Student: The target is putative ubiquitin-conjugating enzyme E2 N-like.

Target sequence: MAELPHRIIKETQRLLAEPVPGIKAEPDESNARYFHVVIAGESKDSPFEGGTFKRELLLAEEYPMAAPKVRFMTKIYHPNVDKLERISLDILKDKWSPALQIRTVLLSIQALLNAPNPDDPLANDVVEQWKTNEAQAIETARAWTRLYAMNSI

Starting minibinder: SEEEARRAAEEFLRGVAIMAKIAARLEEATGSREAARRMLREQIEDLVEDYSENPELRELVLEALEKEPEFKNERERELYEQGVEEAKELFEEQ

Backbone model:
Amino acid sequence: MAELPHRIIKETQRLLAEPVPGIKAEPDESNARYFHVVIAGESKDSPFEGGTFKRELLLAEEYPMAAPKVRFMTKIYHPNVDKLERISLDILKDKWSPALQIRTVLLSIQALLNAPNPDDPLANDVVEQWKTNEAQAIETARAWTRLYAMNSI
Amino acid sequence: SEEEARRAAEEFLRGVAIMAKIAARLEEATGSREAARRMLREQIEDLVEDYSENPELRELVLEALEKEPEFKNERERELYEQGVEEAKELFEEQ
């Protein structure tokens, strides 16, 4: 309580008062630096359409000087998400700015979900498949959405 | 410290540029220019509110906004210019 910066309190209030469409974000009841996030697959022709994708977002002690840490909790076939369910997003690494907010991070993740970028980091078999056989990669992603993202717990 | 305030003002400029990049990507993904501009406006409003609490920081931010970052395409530049204009207007109102 005494260690929670005003910035985090203010950002949390903004998120609750003016939610990002398609994103549900709530602080954990026991840890105000920990957020439970659910992002809807909204793009109509996207292989993620109809899915709900659960994430955890953690604000380290150095926030906002350090970026939030984000993990995908719902399995997803996506070229920017690795096998350890970490997301490849430059603002969470070397492009972070203390002027950015939790809302900004969530919007960037939503944009990345809706427009996968196979030319940007996390070399893995998903990226290779997306580049060499896009049609099959999309069908795999759609199958994973049905299997893992429509039965969210 | 005045050095810290100038650094924070430069971070504002960087933040607006990054928000414009995100907005451009959202426009590309959804096909909606209006949705991208609304998202950018909302982010700028929050940022200006935070920075307006310190009058010295406000003046340093207005000075920093005279600089223009490099952009990879015209859409990012247009959104950045929109964000800068919105920020300037909001600072004048507060």
């Amino acid at each position: 309580m005494a260690e929670l910066p005003h910035r985090i309190i203010k950002e949390t209030q903004r998120l609750l008062a003016e939610p990002v469409p398609g994103i549900k974000a709530e602080p954990d009841e026991s840890n105000a630096r920990y957020f439970h996030v659910v992002i809807a697959g909204e793009s109509k022709d996207s292989p993620f359409e109809g899915g709900t994708f659960k994430r955890e977002l953690l604000l380290a002690e150095e926030y906002p000087m350090a970026a939030p840490k984000v993990r995908f909790m719902t399995k997803i076939y996506h070229p920017n998400v690795d096998k350890l369910e970490r997301i490849s997003l430059d603002i969470l690494k070397d492009k972070w700015s203390p002027a950015l907010q939790i809302r900004t991070v969530l919007l960037s993740i939503q944009a990345l979900l809706n427009a996968p970028n196979p030319d940007d980091p996390l070399a893995n078999d998903v990226v290779e498949q997306w580049k060499t056989n896009e049609a099959q990669a999309i069908e795999t992603a759609r199958a994973w959405t049905r299997l893992y993202a429509m039965n969210s717990i | 410290s005045e050095e810290e305030a100038r650094r924070a003002a430069e971070e504002f400029l960087r933040g607006v540029a990054i928000m414009a990049k995100i907005a451009a990507r959202l426009e590309e993904a959804t096909g909606s220019r209006e949705a991208a501009r609304r998202m950018l406006r909302e982010q700028i409003e929050d940022l200006v509110e935070d920075y307006s609490e310190n009058p010295e920081l406000r003046e340093l931010v207005l000075e920093a906004l005279e600089k223009e970052p490099e952009f990879k395409n015209e859409r990012e530049r247009e959104l950045y210019e929109q964000g800068v204009e919105e920020a300037k207007e909001l600072f004048e109102e507060q």

Tutor: All structures and outcomes here are computed predictions, not measurements.

Student: What do Phe12Leu and Ile18Pro do in the binder's first helix? Phe12 grazes target Ala99, and Ile18 rests against Leu100.

Tutor: The variant is predicted to bind worse than the start, which remains our reference. Pro18 still meets target Leu100, but the binder shifts and its Glu11 loses target Ser97 and Pro98. Proline lacks a backbone hydrogen bond donor and may distort the helix.

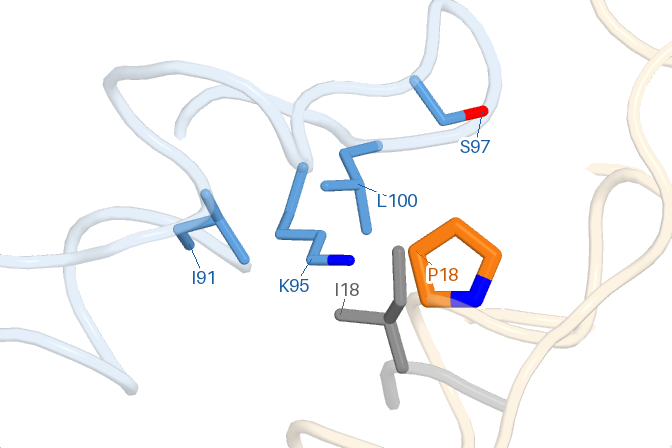
Ile18Pro near target Ile91, Lys95, Ser97 and Leu100, with the old side chain gray, the new one orange and target residues blue. The close-ups each come from a single predicted structure, whose polar contacts are dashed; the description keeps to bonds found in a majority of the models.

Student: What about Gln43Ala with Asn54Asp? Gln43, in the second helix, hydrogen bonds to target Thr104 and lies against Arg103 and Leu107. Binder Asn54, in a loop, has no lasting target contact.

Tutor: Computed binding goes down. Neither new residue holds the target, so losing the glutamine's interactions probably outweighs the contacts gained elsewhere.

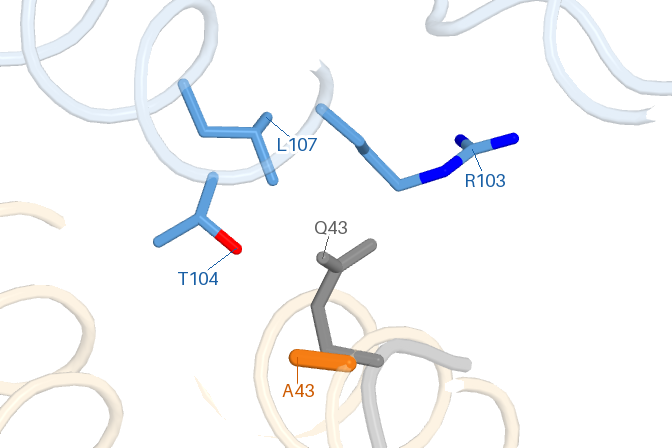
Gln43Ala beside target Arg103, Thr104 and Leu107.

Student: And Phe12Tyr with Asp46Gln? Phe12 brushes target Ala99, while Asp46, in the second helix, forms salt bridges with target Arg14 and Arg103.

Tutor: The predicted effect is strongly negative, and the binder has no reliable placement. Removing a negative charge near two arginines may hurt, though the tyrosine could contribute.

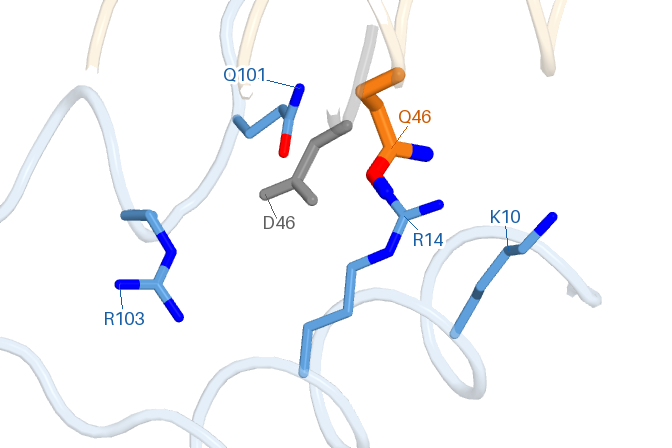
Asp46Gln among target Lys10, Arg14, Gln101 and Arg103.

Student: Met19Trp and Gln43Tyr both add rings. Met19, in the first helix, touches target Leu100, and Gln43 bonds to target Thr104.

Tutor: Together they are expected to reduce affinity sharply. No dependable pose emerges, perhaps because one or both rings crowd the interface.

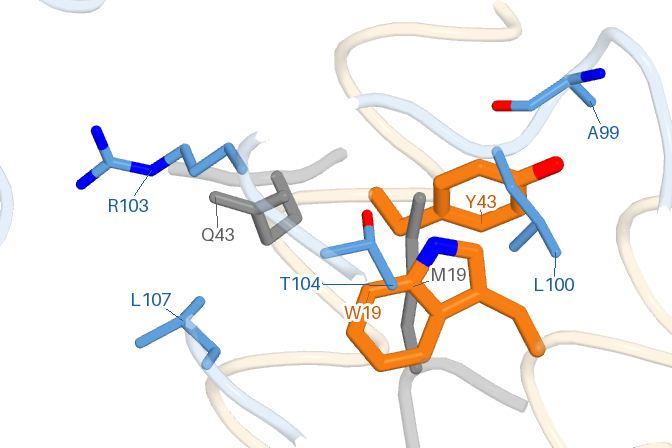
Gln43Tyr and Met19Trp near target Leu100, Arg103, Thr104 and Leu107.

Student: How do Ile22Tyr and Asp50Glu fare? Ile22, in the first helix, sits against target Ser108. Asp50, in the second, pairs with target Lys10 and Arg14.

Tutor: They are predicted to destabilize the complex, leaving its arrangement uncertain. Tyrosine may be too large, or glutamate's extra length may misplace an otherwise suitable charge.

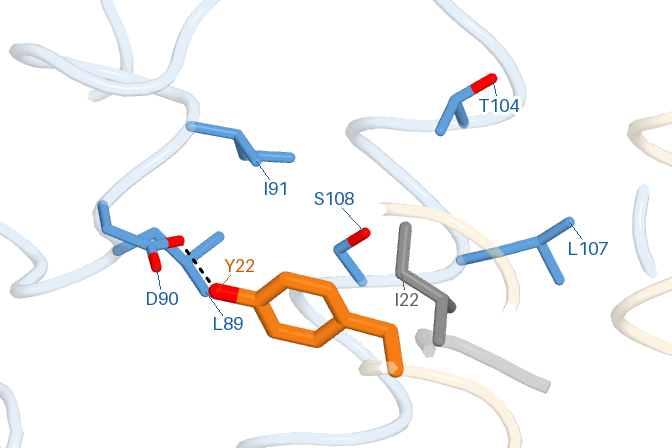
Ile22Tyr near target Ile91, Thr104, Leu107 and Ser108.

Student: Suppose Phe12Ser comes with Asp50Tyr, changing the light contact with target Ala99 and those same salt bridges?

Tutor: Computed binding falls steeply, with no trustworthy pose. Tyrosine cannot supply aspartate's charge, and replacing phenylalanine might disturb the binder's own packing.

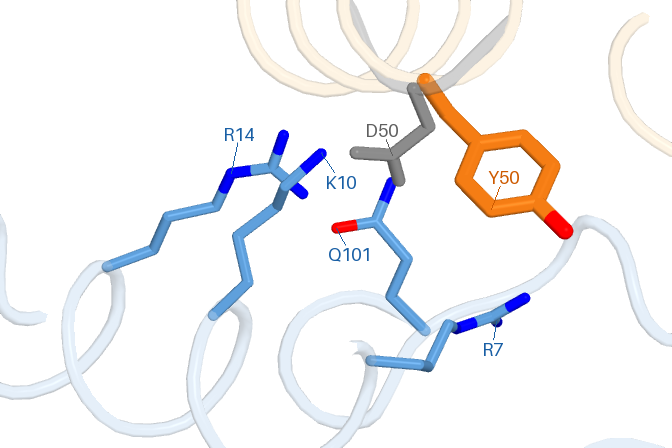
Asp50Tyr, overlaid on the reference pose, near target Arg7, Lys10, Arg14 and Gln101.

Student: What about Gln43Ala with Asp46Gly? The old side chains bond to target Thr104 and to target Arg14 and Arg103, respectively.

Tutor: This variant is predicted to bind worse. Ala43 only skims target Thr104 and Leu107. The Gly46 backbone bonds to target Gln101, but the old salt bridges vanish, as does binder Asp50's bridge to target Arg14. Those losses probably matter, and glycine may also loosen the helix.

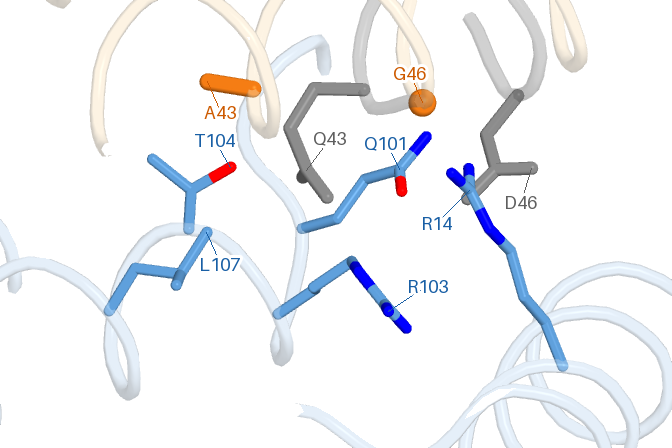
Asp46Gly and Gln43Ala facing target Arg14, Gln101, Arg103 and Thr104.

Student: What happens with Arg14Gln and Gly15Ala in the first helix? The binder's own Arg14 grazes target Ser97, and Gly15 just reaches target Ser97, Ala99 and Leu100.

Tutor: The predicted effect is positive, and this variant becomes the reference. Gln14 stays marginal, while Ala15 settles against target Ala99 and Leu100. Binder Ile18 gains target Ile91 and binder Tyr51 gains target Ala99, although binder Glu11 loses a hydrogen bond and Met19 its packing. The added methyl plausibly fills a small hydrophobic gap and steadies the helix, but neither mutation appears alone.

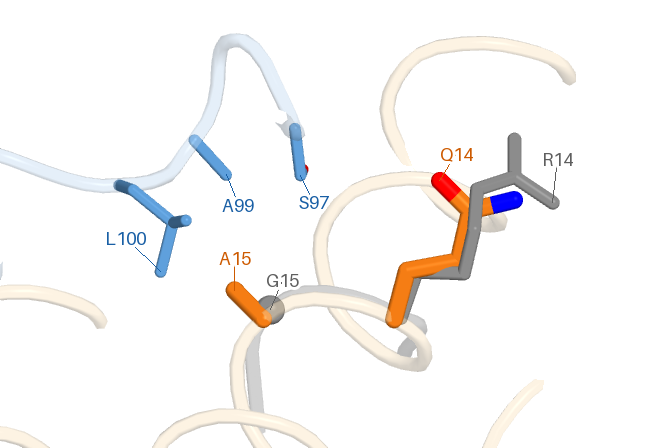
Gly15Ala and Arg14Gln beside target Ser97, Ala99 and Leu100.

Student: From there, what do Ile18Arg and Gln43Tyr do? Ile18 lies against target Ile91 and Leu100, and Gln43 against target Thr104 and Leu107.

Tutor: They are predicted to destabilize the complex greatly, and no clear pose remains. Arginine brings charge to a hydrophobic patch, and tyrosine may again fit poorly at 43.

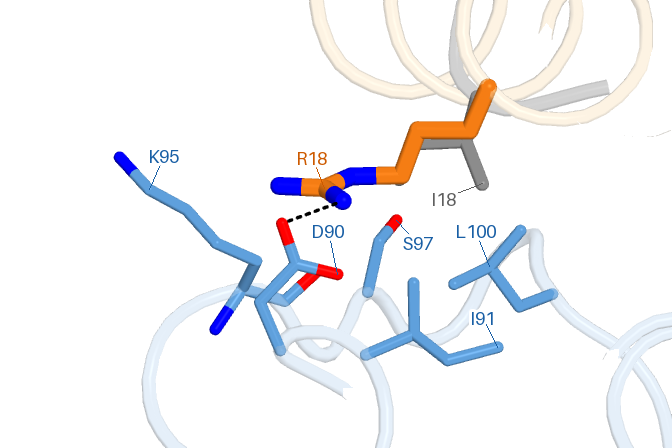
Ile18Arg near target Asp90, Ile91, Lys95 and Leu100.

Student: And Phe12Lys with Arg25Val? Phe12 skims target Ala99. Further along that helix, Arg25 leans on target Ala111 and Leu112 and hydrogen bonds to the Ala115 backbone.

Tutor: Expected affinity drops a long way, with the binder's position unresolved. Valine has neither arginine's reach nor its side-chain donors, which could explain it, though Lys12 may share the blame.

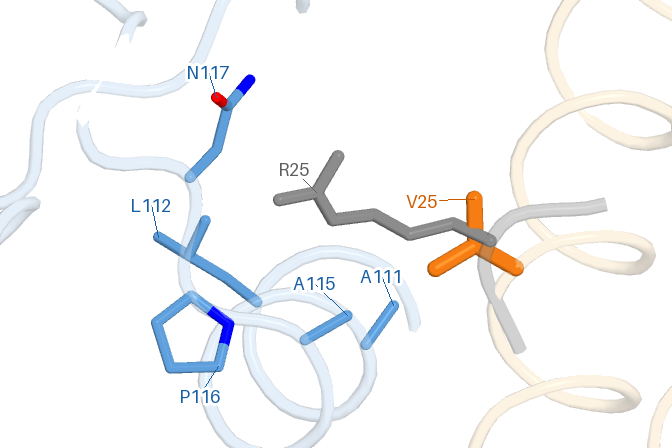
Arg25Val beside target Ala111, Leu112, Ala115 and Asn117.

Student: How about Glu11Asn with Ala15Lys? Glu11 has a backbone hydrogen bond with target Ser97 and touches Pro98. Binder Ala15 sits on target Ala99 and Leu100.

Tutor: The variant is predicted to bind far worse and cannot be placed reliably. A long, charged lysine probably does not fit where the methyl sits.

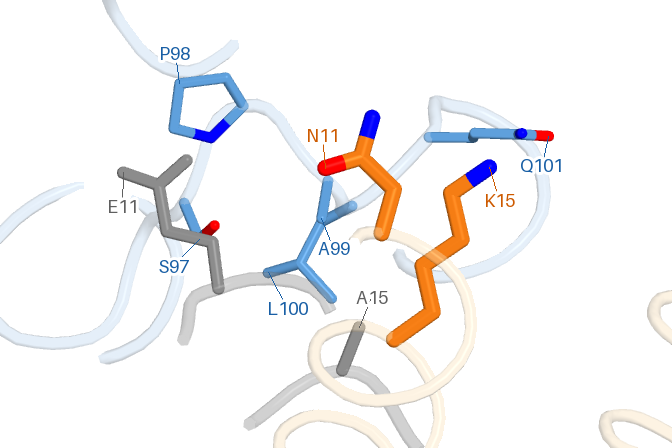
Ala15Lys and Glu11Asn along target Ser97, Pro98, Ala99 and Leu100.

Student: What about Glu11Gln with Gln43Glu? Glu11 meets target Ser97 and Pro98, while Gln43 bonds to target Thr104 and touches Leu107.

Tutor: Computed binding goes up, and both mutations join the reference. Gln11 keeps the same contacts. Glu43 keeps its predecessor's too, and adds a salt bridge to target Arg103. Gaining charge with almost no change in shape seems the likeliest benefit, though Gln11 may help.

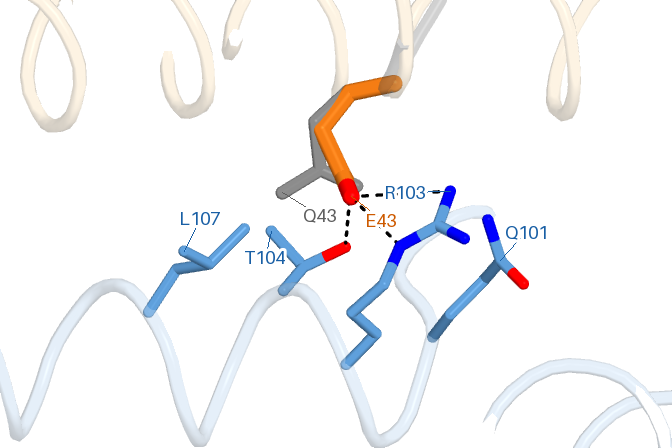
Gln43Glu among target Gln101, Arg103, Thr104 and Leu107.

Student: And Leu26Met with Asp46Glu? Leu26, in the first helix, brushes target Gln110 and Ala111. Asp46 now rests on target Arg14 and pairs with Arg103.

Tutor: Predicted binding is essentially unchanged, so the reference stays. Met26 makes only light contact. Glu46 bridges to target Lys10 and Arg14, while binder Asp50 trades its bridge to that arginine for a hydrogen bond to target Gln101. Gains and losses may cancel.

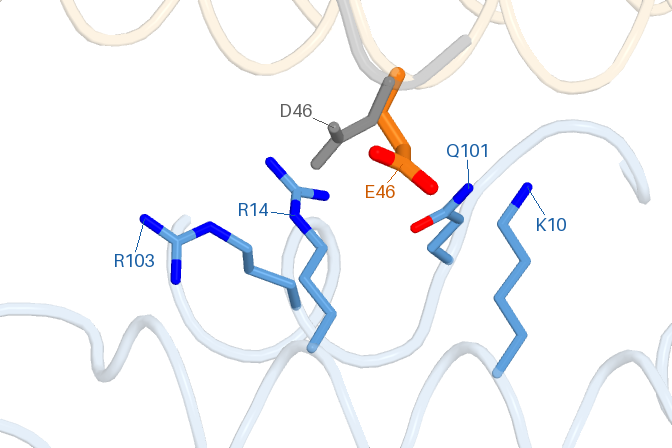
Asp46Glu near target Lys10, Arg14, Gln101 and Arg103.

Student: What follows from Asp50Glu and Tyr51Lys? Asp50 pairs with target Lys10 and Arg14, and its neighbor Tyr51 covers target Ala99.

Tutor: They are expected to reduce affinity severely, and no convincing pose appears. Lysine gives up the ring's packing and adds positive charge near a basic surface. Glu50 may also contribute, since both variants carrying it lose ground.

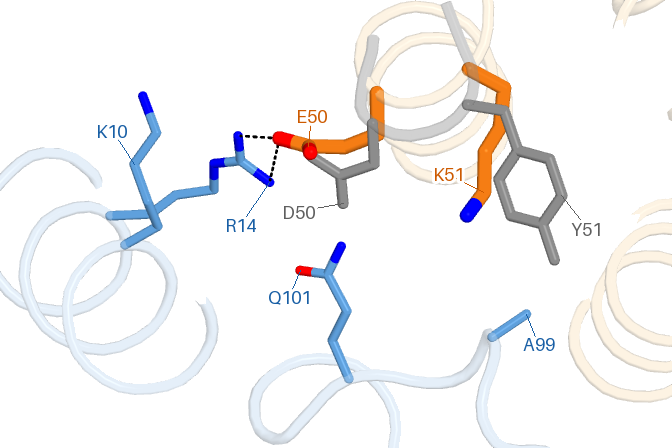
Asp50Glu and Tyr51Lys near target Lys10, Arg14, Ala99 and Gln101.

Student: Consider Ile18Ala, Ile22Phe and Asp50Val. Ile18 touches target Ile91 and Leu100, Ile22 touches target Leu107 and Ser108, and Asp50 has its salt bridges.

Tutor: The predicted effect is heavily negative, and the binder docks differently. Phe22 lies against a patch including target Ile91, Leu92 and Leu100, but Ala18 only grazes target Ser97 and Val50 has no steady partner. The ring's contacts apparently cannot replace the lost packing and charge pairing.

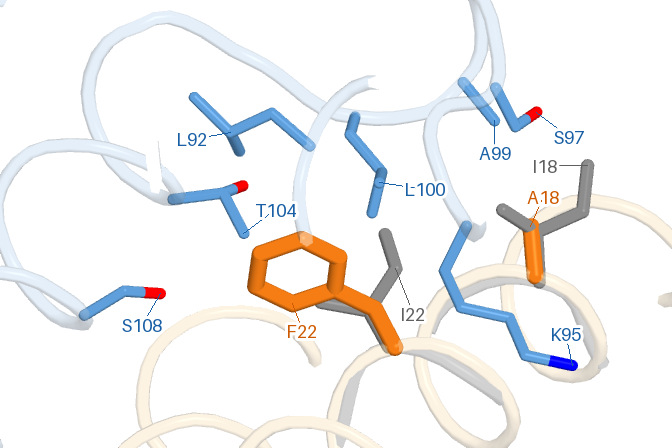
Ile22Phe and Ile18Ala near target Leu92, Ser97, Leu100 and Ser108, with the reference overlaid on the variant's pose.

Student: What about Ala15Ile with Met19Gln? Both old residues touch target Leu100, and Ala15 also meets target Ala99.

Tutor: Computed binding goes far down, without a reliable pose. Branched isoleucine may overfill the space at 15 despite being hydrophobic, while glutamine offers the leucine a more polar neighbor.

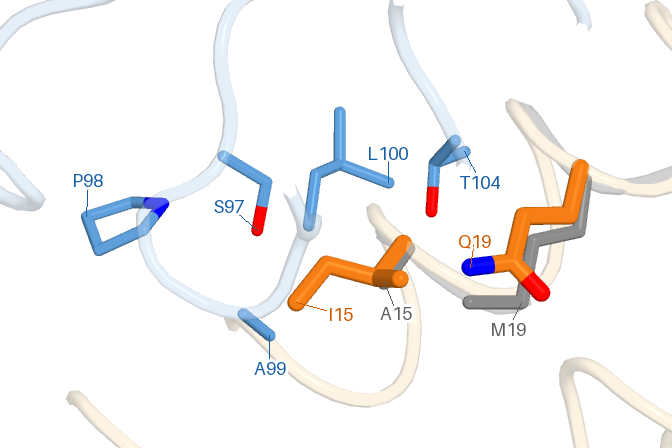
Ala15Ile and Met19Gln, overlaid on the reference pose, near target Ala99, Leu100 and Thr104.

Student: How do Ile22Thr, Glu28Leu and Asp46Glu fare? Ile22 meets target Leu107 and Ser108, Glu28 in the same helix has no steady target contact, and Asp46 engages target Arg14 and Arg103.

Tutor: They are expected to enhance affinity, and all three enter the reference. Thr22 preserves the packing and adds a hydrogen bond to target Ser108. Leu28 brushes target Ala115, against which binder Arg25 now also packs. Glu46 rests on target Arg14 without a salt bridge. The threonine hydroxyl is a plausible cause, especially as the earlier Asp46Glu variant is neutral, but its effect is not isolated.

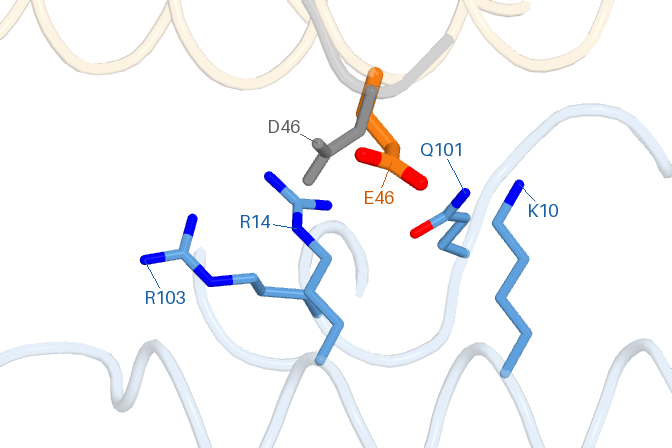
Asp46Glu facing target Lys10, Arg14, Gln101 and Arg103.

Student: And Gln11Glu, Ala15Asp and Glu43Ala? Gln11 meets target Ser97 and Pro98, and Ala15 meets target Ala99 and Leu100. Glu43 now bridges target Arg14 and Arg103, besides contacting Thr104 and Leu107.

Tutor: This variant is predicted to bind much worse, with no dependable placement. Earlier references tolerate Glu11, so the likelier causes are burying a charge at 15 and stripping the polar bonds from 43.

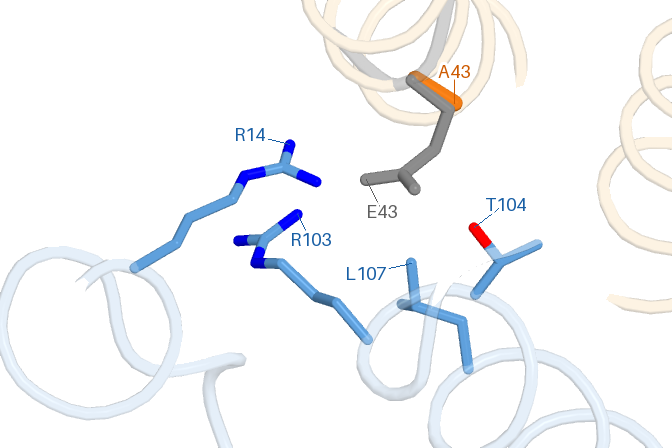
Glu43Ala, overlaid on the reference pose, near target Arg14, Arg103, Thr104 and Leu107.

Student: Which design comes out best overall?

Tutor: The one carrying Glu11Gln, Arg14Gln, Gly15Ala, Ile22Thr, Glu28Leu, Gln43Glu and Asp46Glu. It is predicted to bind far better than the start, with a confidently modelled interface.

Its sequence is: SEEEARRAAEQFLQAVAIMAKTAARLELATGSREAARRMLREEIEELVEDYSENPELRELVLEALEKEPEFKNERERELYEQGVEEAKELFEEQ

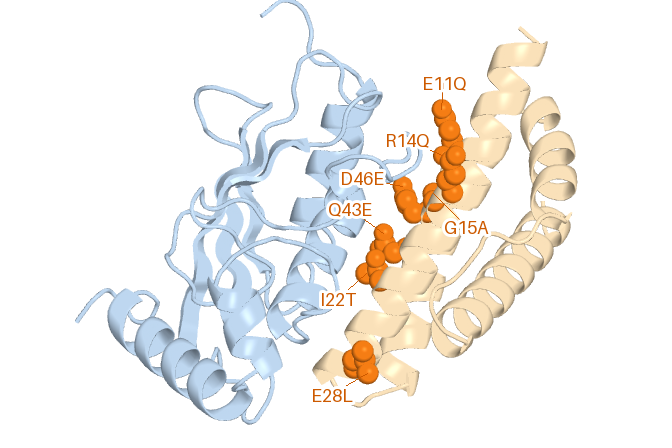
The whole final complex, with the target pale blue, the binder pale orange and side chains that differ from the start as orange spheres.

Student: So what does this target want from a binder?

Tutor: Since the mutations come in groups, each preference is an inference. On the first helix, the predictions favor a small alanine at 15 against target Ala99 and Leu100, with hydrophobic side chains at 18 and 19 around that leucine. They favor threonine at 22, bonding to target Ser108, and arginine at 25, reaching the backbone of target Ala115. Glutamine at 11 maintains contact with target Ser97 and Pro98.

On the second helix, they favor acids facing target Lys10, Arg14 and Arg103: glutamate at 43, either acid at 46 and aspartate at 50. Tyrosine at 51 adds packing against target Ala99.

The predictions argue against proline or arginine at 18, bulk or charge at 15, aromatic rings at 22 or 43, alanine at 43 and removing those acids. Binder Phe12 also seems worth keeping, since every variant replacing it has lower computed binding, although its faint target contact does not explain why.